# Side-chain changes in a nanobody against a phage connector protein

The target, a phage gp6-like head-tail connector protein from Eubacteriales: MPIPEEYQDLVRSYCQEPEPDEADLLALNQAWDSSAAYLEGAGVSRPPVENVARTALWLGVMLPMVLDGYDQRGAQFEQGKLQDNPVFRRKLVQLKLTEPLPEEAGP

The starting nanobody (VHH): QVQLQESGGGLVQAGGSLRLSCAASGRTSGINFVGWFRQAPGKEREFVTAILVRLGTANYADSVKGRFTISRDNAKNTAYLQMNSLKPEDTAVYYCAGTLTFEFQRPSDYDYWGQGTQVTVSS

Backbone model:
């Protein structure tokens, strides 16, 4: 549910909240959890950080989604504008089509 | 408003080593990748390596894997490119670059550029 430790500073900086209070931190964690759940439901897993190219692609989708969810908590935004962004859509499609095969498990 | 300054270029014999520095100043907190590109005479600027600043993980062009290492000193806001086992084909102007995005492989992905430093590898 909460933002993984390795991404906490990045998410806070991306969302322009370097020192969030408890309410802001809760909202950031909820936006992260919702965005991660959406990507997992679309067949996109969080890549290991050592895969820099895939991590960069994943962050290029994940972070705008987190910001969108975070900003909407108390401000008016144009609905659906992120999904209409062709750069965002191309990255998301690429993530889906290139998802690594599941690790093989024993029978 | 970010300024990047390369240093450490020069002439070196094939098989030798050289270490380039990229000092960043200004409002650097939004930079996600610091990268190195190179441009040989008559060729296009090509990707060498980039480091994802907050994670410290790096990507390398195939032509330099195992020979070049990118690193960063957070306290000095400085990235380094250690170049070992240099070949005449590595001769180029090397550019440091920073991007505010998570695109890192093309020159057009980068928002800030240094002036470049010449590396010449003699045979």
């Amino acid at each position: 549910m909460p933002i993984p430790e390795e991404y906490q500073d990045l998410v806070r900086s991306y969302c322009q909240e370097p020192e969030p209070d408890e309410a802001d931190l809760l909202a950031l964690n909820q936006a992260w959890d919702s965005s991660a759940a959406y990507l997992e439901g679309a067949g996109v897993s969080r890549p290991p950080v050592e895969n820099v190219a895939r991590t960069a692609l994943w962050l290029g989708v994940m972070l705008p989604m987190v910001l969108d969810g975070y900003d909407q908590r108390g401000a008016q935004f144009e609905q659906g504008k992120l999904q209409d962004n062709p750069v965002f859509r191309r990255k998301l499609v690429q993530l889906k089509l290139t998802e690594p095969l599941p690790e093989e498990a024993g029978p | 408003q970010v300024q990047l300054q390369e240093s450490g270029g020069g002439l070196v014999q094939a098989g030798g080593s050289l270490r380039l520095s990229c000092a960043a100043s200004g409002r650097t907190s939004g930079i996600n990748f610091v990268g190195w590109f190179r441009q040989a005479p008559g060729k296009e600027r090509e990707f060498v390596t980039a480091i994802l600043v907050r994670l410290g993980t790096a990507n390398y062009a195939d032509s330099v894997k195992g020979r070049f290492t990118i690193s960063r000193d957070n306290a000095k806001n400085t990235a380094y490119l250690q170049m070992n086992s240099l070949k005449p084909e590595d001769t180029a102007v090397y550019y440091c670059a920073g991007t505010l995005t998570f695109e890192f492989q093309r020159p057009s992905d980068y928002d800030y550029w240094g002036q470049g430093t010449q590396v010449t590898v003699s045979s």

Residues are numbered sequentially along each chain, without an antibody numbering scheme. Every structure and binding outcome described here is computed, not measured.

The site is mostly helical. One stretch of the target supplies Glu6, Tyr7, Asp9, Leu10, Ser13 and Tyr14. A second, largely nonpolar stretch supplies Val52, Ala53, Thr55, Ala56, Leu59, Gly60 and Leu63. Val49, in a loop, and the helical Lys91 complete the surface, which the binder meets with all three CDR loops. Each round changes the parent, meaning the best design so far, and is judged against it.

1. The first change is L52D, in CDR2, where the binder's Leu52 only grazes target Thr55 and Leu59. If L52D is introduced, binding is predicted to weaken sharply. The variant has no reliable pose, and the parent stays. A lightly contacting residue may still be partly buried, and a carboxylate there would probably give up water without finding a compensating charge.

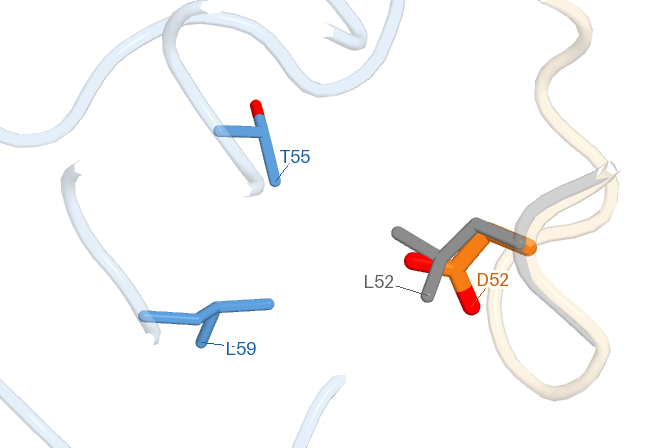
L52D laid onto the parent's pose near Thr55 and Leu59, with the old side chain gray, the new one orange and target residues blue. Only one of the repeated predictions is pictured each time, with dashes for its possible hydrogen bonds; the text follows the consensus of the predictions, so the two can differ.

2. F102V/F104Y alters two CDR3 rings. The binder's Phe102 lies against target Leu10, Tyr14, Ala56, Leu59 and Leu63, while its Phe104 covers Ala53 and Ala56. The computed verdict is much worse binding, with no dependable pose, so the pair is dropped. Valine is probably too short to span this nonpolar patch, although the added hydroxyl at 104 may share the cost.

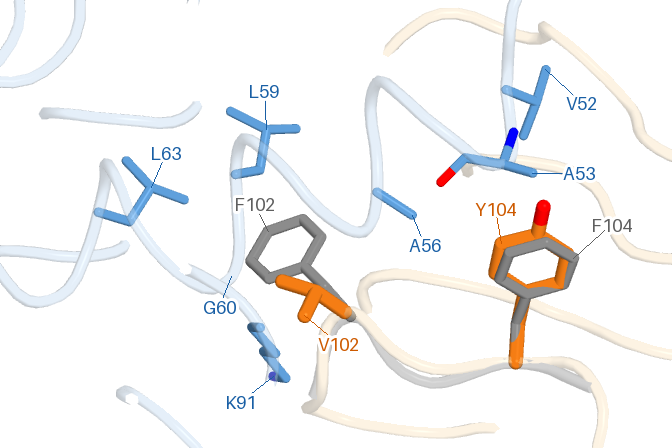
F102V/F104Y laid onto the parent's pose, with target residues including Ala53, Ala56, Leu59 and Leu63.

3. L52F/F104E enlarges the binder residue beside target Thr55 and Leu59 and puts an acid in place of the ring over Ala53 and Ala56. Per the model, the pair severely impairs recognition. No trustworthy complex emerges, and the parent is kept. Alanines offer glutamate no polar partner, and phenylalanine may crowd position 52, but the two effects cannot be separated.

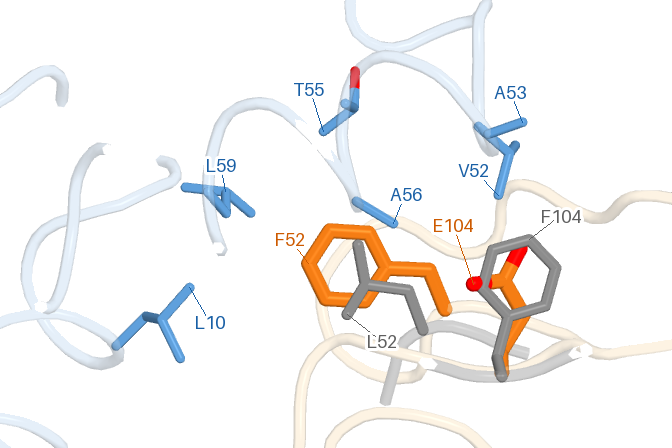
L52F/F104E, with target residues including Ala53, Thr55, Ala56 and Leu59.

4. E103K/F104T reverses the charge of the binder's Glu103, which forms a salt bridge with target Lys91, and shrinks the neighboring Phe104. Introduced together, these are a large predicted setback, and neither is retained. The binding mode becomes uncertain. Lysine facing lysine should repel, and threonine would cover less of the alanine surface; either could be responsible.

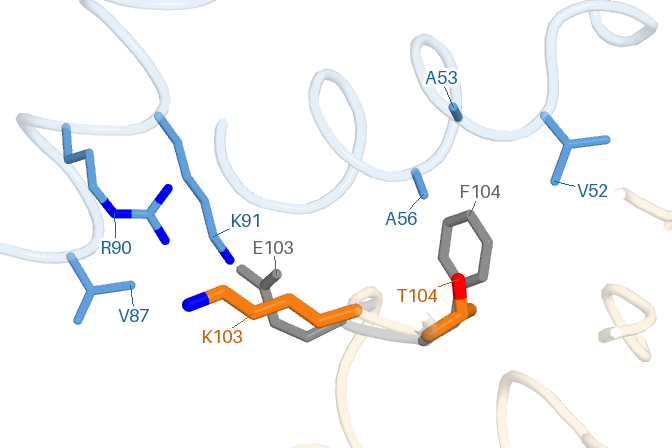
E103K/F104T laid onto the parent's pose, with target residues including Ala53, Ala56 and Lys91.

5. N59I/F102W replaces the binder's Asn59, which rests on target Val52, and enlarges the ring on the patch around Leu10 and Leu59. With both introduced, binding is expected to stay about the same, so the parent stands. Ile59 still meets Val52. Trp102 keeps most of the old contacts, gaining Gly60 and losing Tyr14. The patch appears to accept a larger aromatic, though opposing effects of the two changes could cancel.

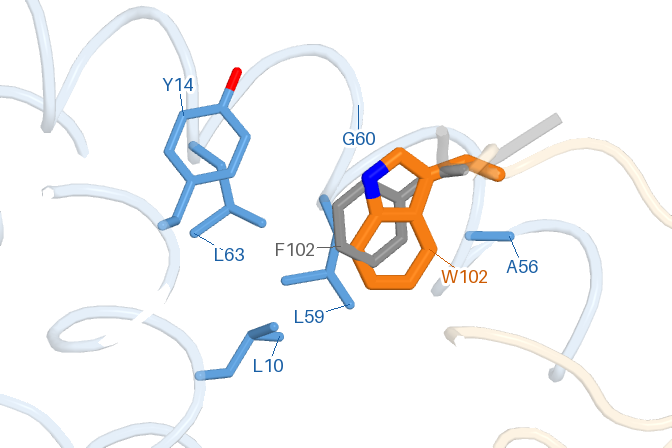
F102W among target Leu10, Tyr14, Ala56, Leu59, Gly60 and Leu63.

6. R54Y/A58S falls in CDR2. The binder's Arg54 packs against target Leu10 and hydrogen-bonds to Ser13, while its Ala58 just brushes Val52. The predicted verdict is improved binding, and this variant becomes the parent. Tyr54 preserves both interactions and adds packing against Asp9 and Ser13, whereas Ser58 remains marginal. A rigid ring with a polar tip plausibly suits this mixed surface, but this round alone cannot assign the credit.

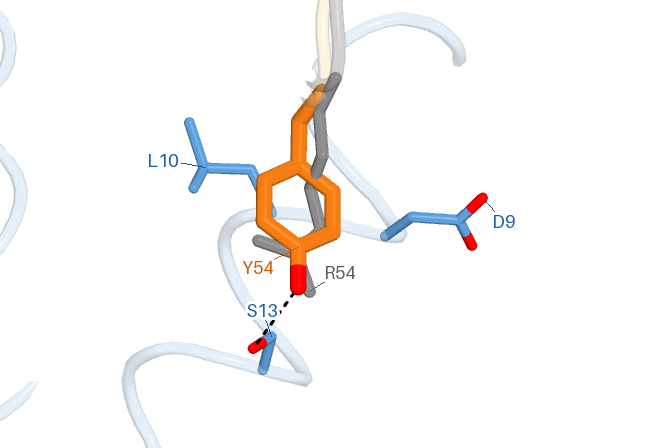
R54Y beside target Asp9, Leu10 and Ser13.

7. S29V/L55D changes the binder's Ser29, in CDR1, which has a backbone hydrogen bond to target Ser13, and its Leu55, which nestles against Glu6, Tyr7 and Val49. In the model, the pair greatly impairs recognition. It yields no convincing pose and is discarded. Asp55 is the likelier cause, since it removes nonpolar packing and brings negative charge toward Glu6, but Val29 is not tested separately.

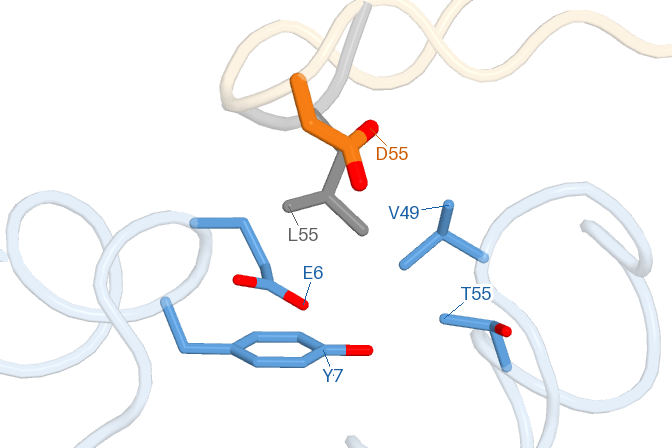
L55D laid onto the parent's pose near target Glu6, Tyr7, Val49 and Thr55.

8. R106E reverses a CDR3 charge at a position with no persistent target contact. Introduced into this binder, it is predicted to be neutral, and it is not adopted. Glu106 likewise finds no lasting partner, which probably explains why its charge matters so little.

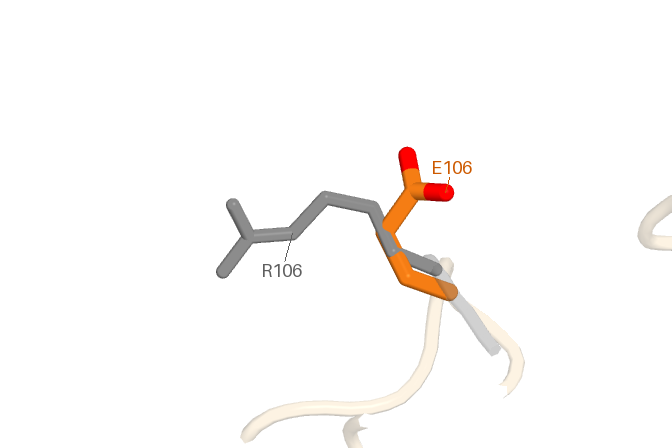
R106E, with no target residue near enough to be drawn.

9. F104D acts alone on the binder ring that, in the present parent, covers target Val52, Ala53 and Ala56. If it is introduced, modelled binding weakens drastically. No credible pose remains, and Phe104 stays. Here the loss belongs to one position. The likely reason is that these small aliphatic residues offer a broad surface to a ring and nothing to a charge.

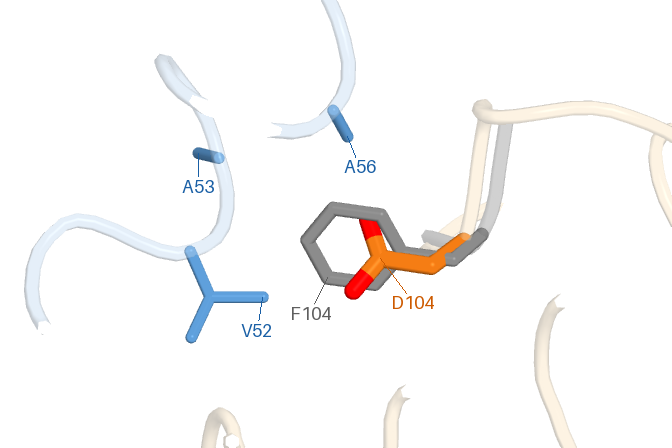
F104D laid onto the parent's pose over target Val52, Ala53 and Ala56.

10. Y54R restores the original arginine where the binder's tyrosine contacts target Asp9, Leu10 and Ser13. The computed verdict is worse binding, so tyrosine is kept. Arg54 retains the Leu10 contact and the Ser13 hydrogen bond but loses the wider packing. Because Ser58 is unchanged, this comparison isolates the benefit of Tyr54, which probably comes from the surface its ring covers.

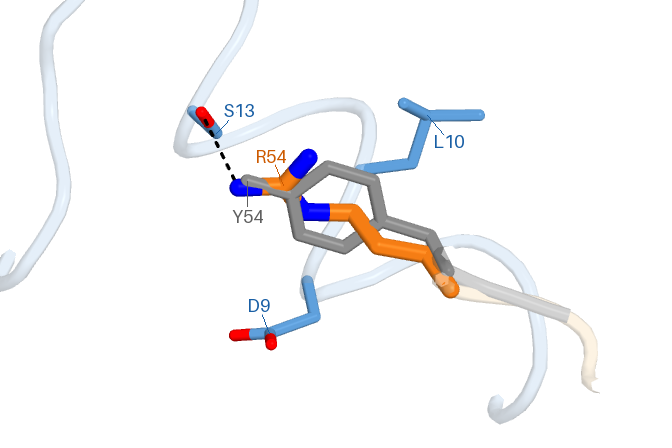
Y54R beside target Asp9, Leu10 and Ser13.

11. L55S/F102L trims two binder side chains: Leu55, against target Glu6, Tyr7 and Val49, and Phe102, now against Leu10, Ala56, Leu59 and Leu63. According to the model, recognition suffers heavily. The complex cannot be placed with confidence, and the parent remains. Both changes remove nonpolar surface, so either or both may leave the interface underpacked.

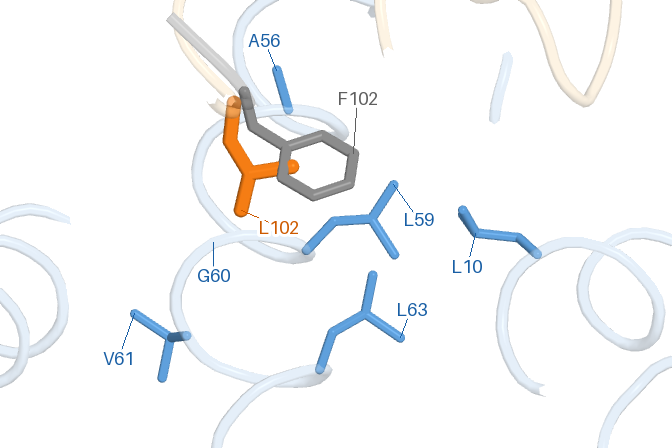
F102L laid onto the parent's pose, with target residues including Leu10, Ala56, Leu59 and Leu63.

12. S58W puts a bulky ring where the binder's serine makes only glancing contact with target Val52. The change is a predicted setback and is left behind. Trp58 touches Val52 no more substantially than serine does, so the bulk adds no packing. The contacts do not explain the decline itself.

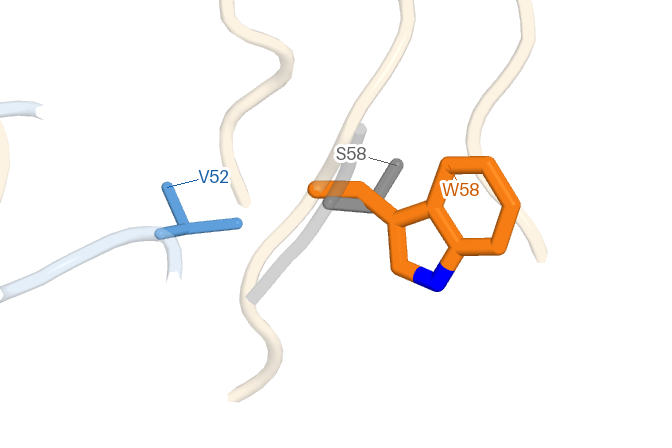
S58W near target Val52.

13. S58N/F104Y changes the same marginal serine and adds a hydroxyl to the binder ring over target Val52, Ala53 and Ala56. With this pair, binding is expected to weaken, and the parent holds. Asn58 stays peripheral, while Tyr104 keeps the packing and gains a hydrogen bond to the backbone of Ala53. A new hydrogen bond need not be a net gain, perhaps because its partners must first shed water, but Asn58 could also account for the loss.

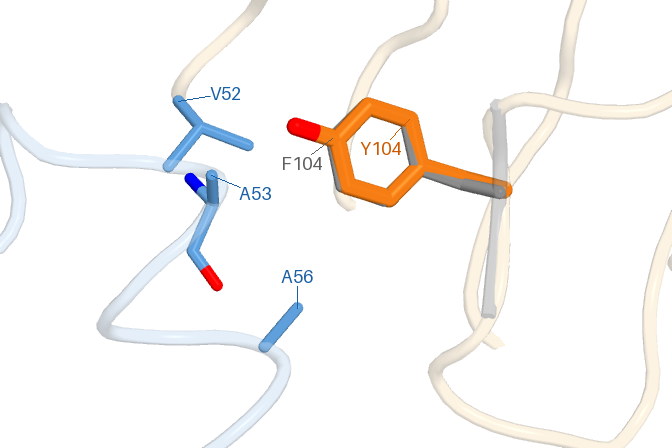
F104Y over target Val52, Ala53 and Ala56.

14. S29D/L100T replaces the binder's Ser29, with its backbone hydrogen bond to target Ser13, and Leu100, a CDR3 residue without lasting target contact. The modelled verdict is improved binding, and both changes pass into the new parent. Asp29 keeps the backbone bond, and Thr100 gains no stable contact. The contacts therefore leave the gain unexplained, and neither change can be credited alone.

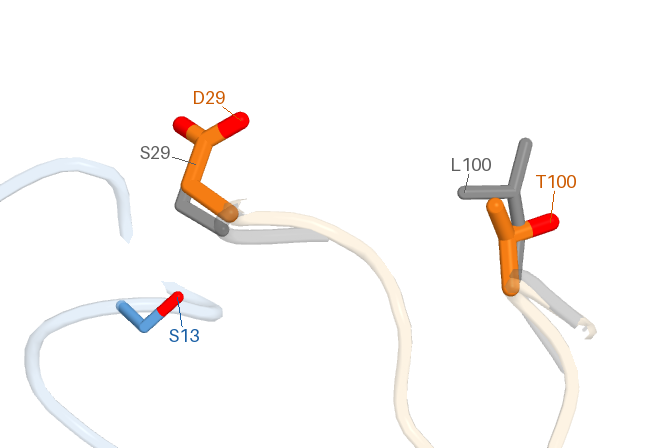
S29D/L100T, with target Ser13.

15. F102L/F104S removes both of these CDR3 rings, one from target Leu10, Ala56, Leu59 and Leu63, the other from Val52, Ala53 and Ala56. Per the model, recognition is badly impaired. The pose is unresolved, and both phenylalanines stay. Leucine and serine together probably cover too little of the target's nonpolar face.

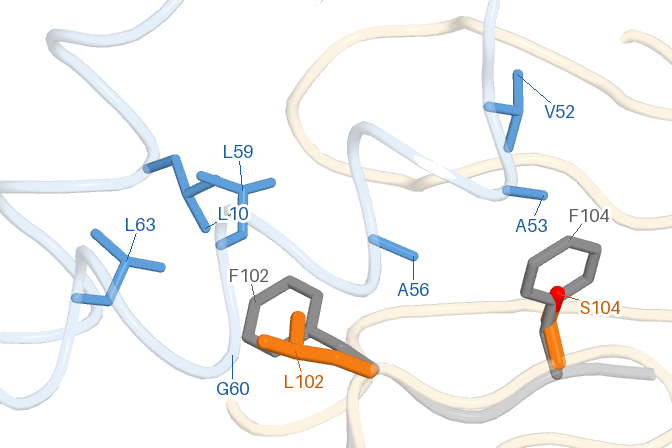
F102L/F104S laid onto the parent's pose, with target residues including Leu10, Val52, Ala56 and Leu63.

16. R106E returns in the updated parent, whose Arg106 still has no regular partner on the target. The change is again neutral for predicted binding and is not carried forward. Glutamate also makes no sustained contact, consistent with a position outside the interface.

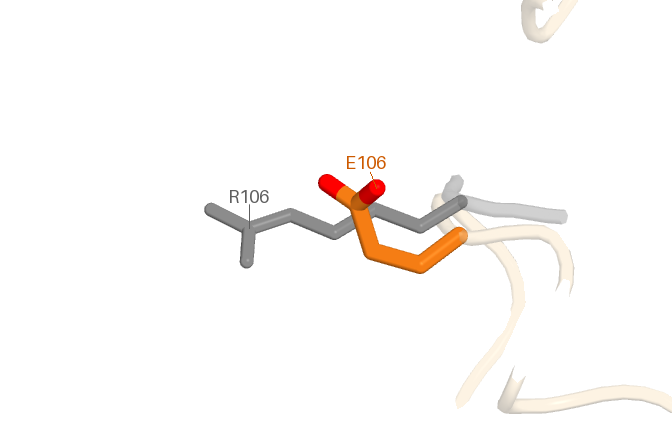
R106E in the updated parent, with no target residue within drawing range.

17. N32Y enlarges a CDR1 residue of the binder that only skims target Leu10. If it is introduced, binding is predicted to improve, and the variant becomes the parent. Tyr32 packs against Leu10 and Tyr14, and the binder's Phe102 regains its contact with Tyr14. The ring seems to fill space that asparagine leaves open, extending the aromatic cluster around Leu10.

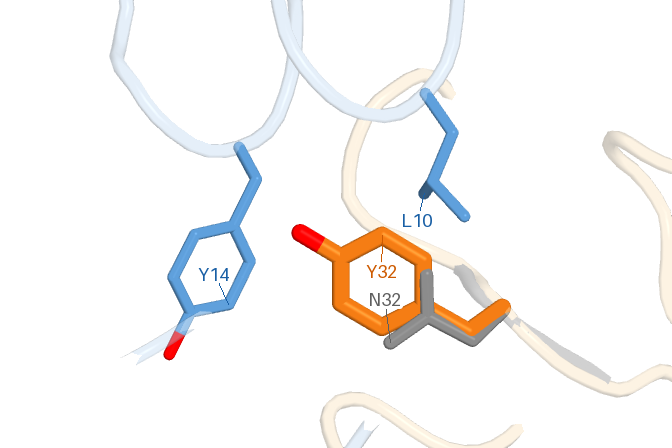
N32Y beside target Leu10 and Tyr14.

18. F33T/L52Q changes the binder's Phe33, which sits on target Val52 and Ala56, and its Leu52, at the edge of Thr55 and Leu59. Together they are a major computed setback, with no well-defined pose, and the parent is unchanged. Losing the ring and adding a polar amide could each disrupt this nonpolar region.

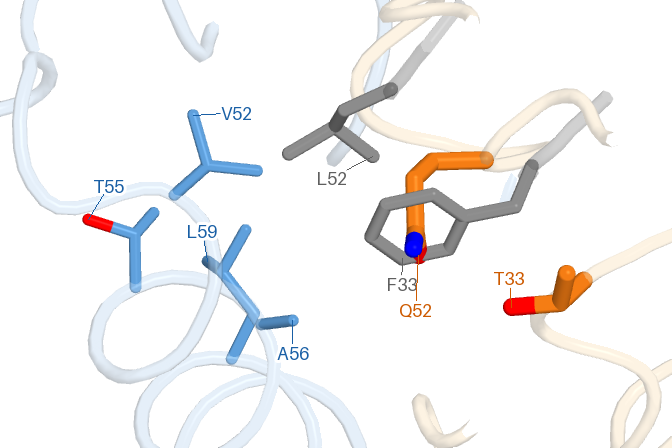
F33T/L52Q near target Val52, Thr55, Ala56 and Leu59.

The best design is the one from round 17, carrying S29D/N32Y/R54Y/A58S/L100T. Its interface is confidently modelled, and its predicted binding is far better than that of the starting nanobody.

Its sequence: QVQLQESGGGLVQAGGSLRLSCAASGRTDGIYFVGWFRQAPGKEREFVTAILVYLGTSNYADSVKGRFTISRDNAKNTAYLQMNSLKPEDTAVYYCAGTTTFEFQRPSDYDYWGQGTQVTVSS

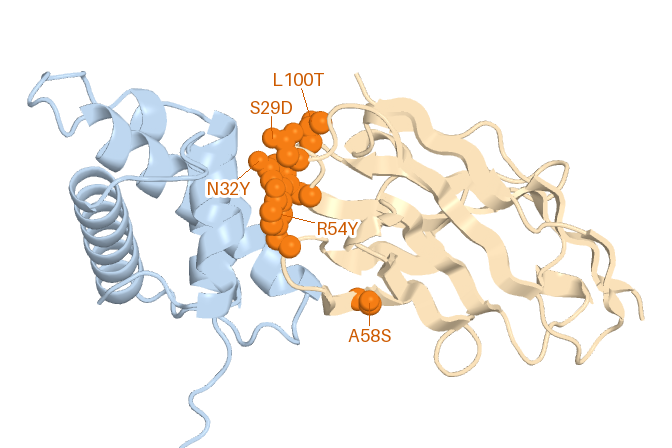
The final complex, with the target pale blue, the binder pale orange and side chains that differ from the start shown as orange spheres.

For this target, the predictions favor broad aromatic coverage of the nonpolar helical face. The binder's Phe33 and Phe104 cover the surface around target Ala56, and position 102 appears to need a large ring, phenylalanine or tryptophan, between Leu10 and Leu63. Tyrosines at binder positions 32 and 54 each give an individually supported gain around target Leu10, with Tyr32 reaching Tyr14 and Tyr54 hydrogen-bonding to Ser13.

Around this core, the predictions favor keeping the binder's Leu52, its Leu55 against target Tyr7 and Val49, and its Glu103 opposite Lys91, although the evidence for the last two comes from paired changes. Binder position 58 is best left small, Asp29 and Thr100 are supported only as a pair, and position 106 accepts either charge. The changes to avoid are acids at binder positions 52 and 104 and, less certainly, small or polar replacements at 33, 55, 102 and 104.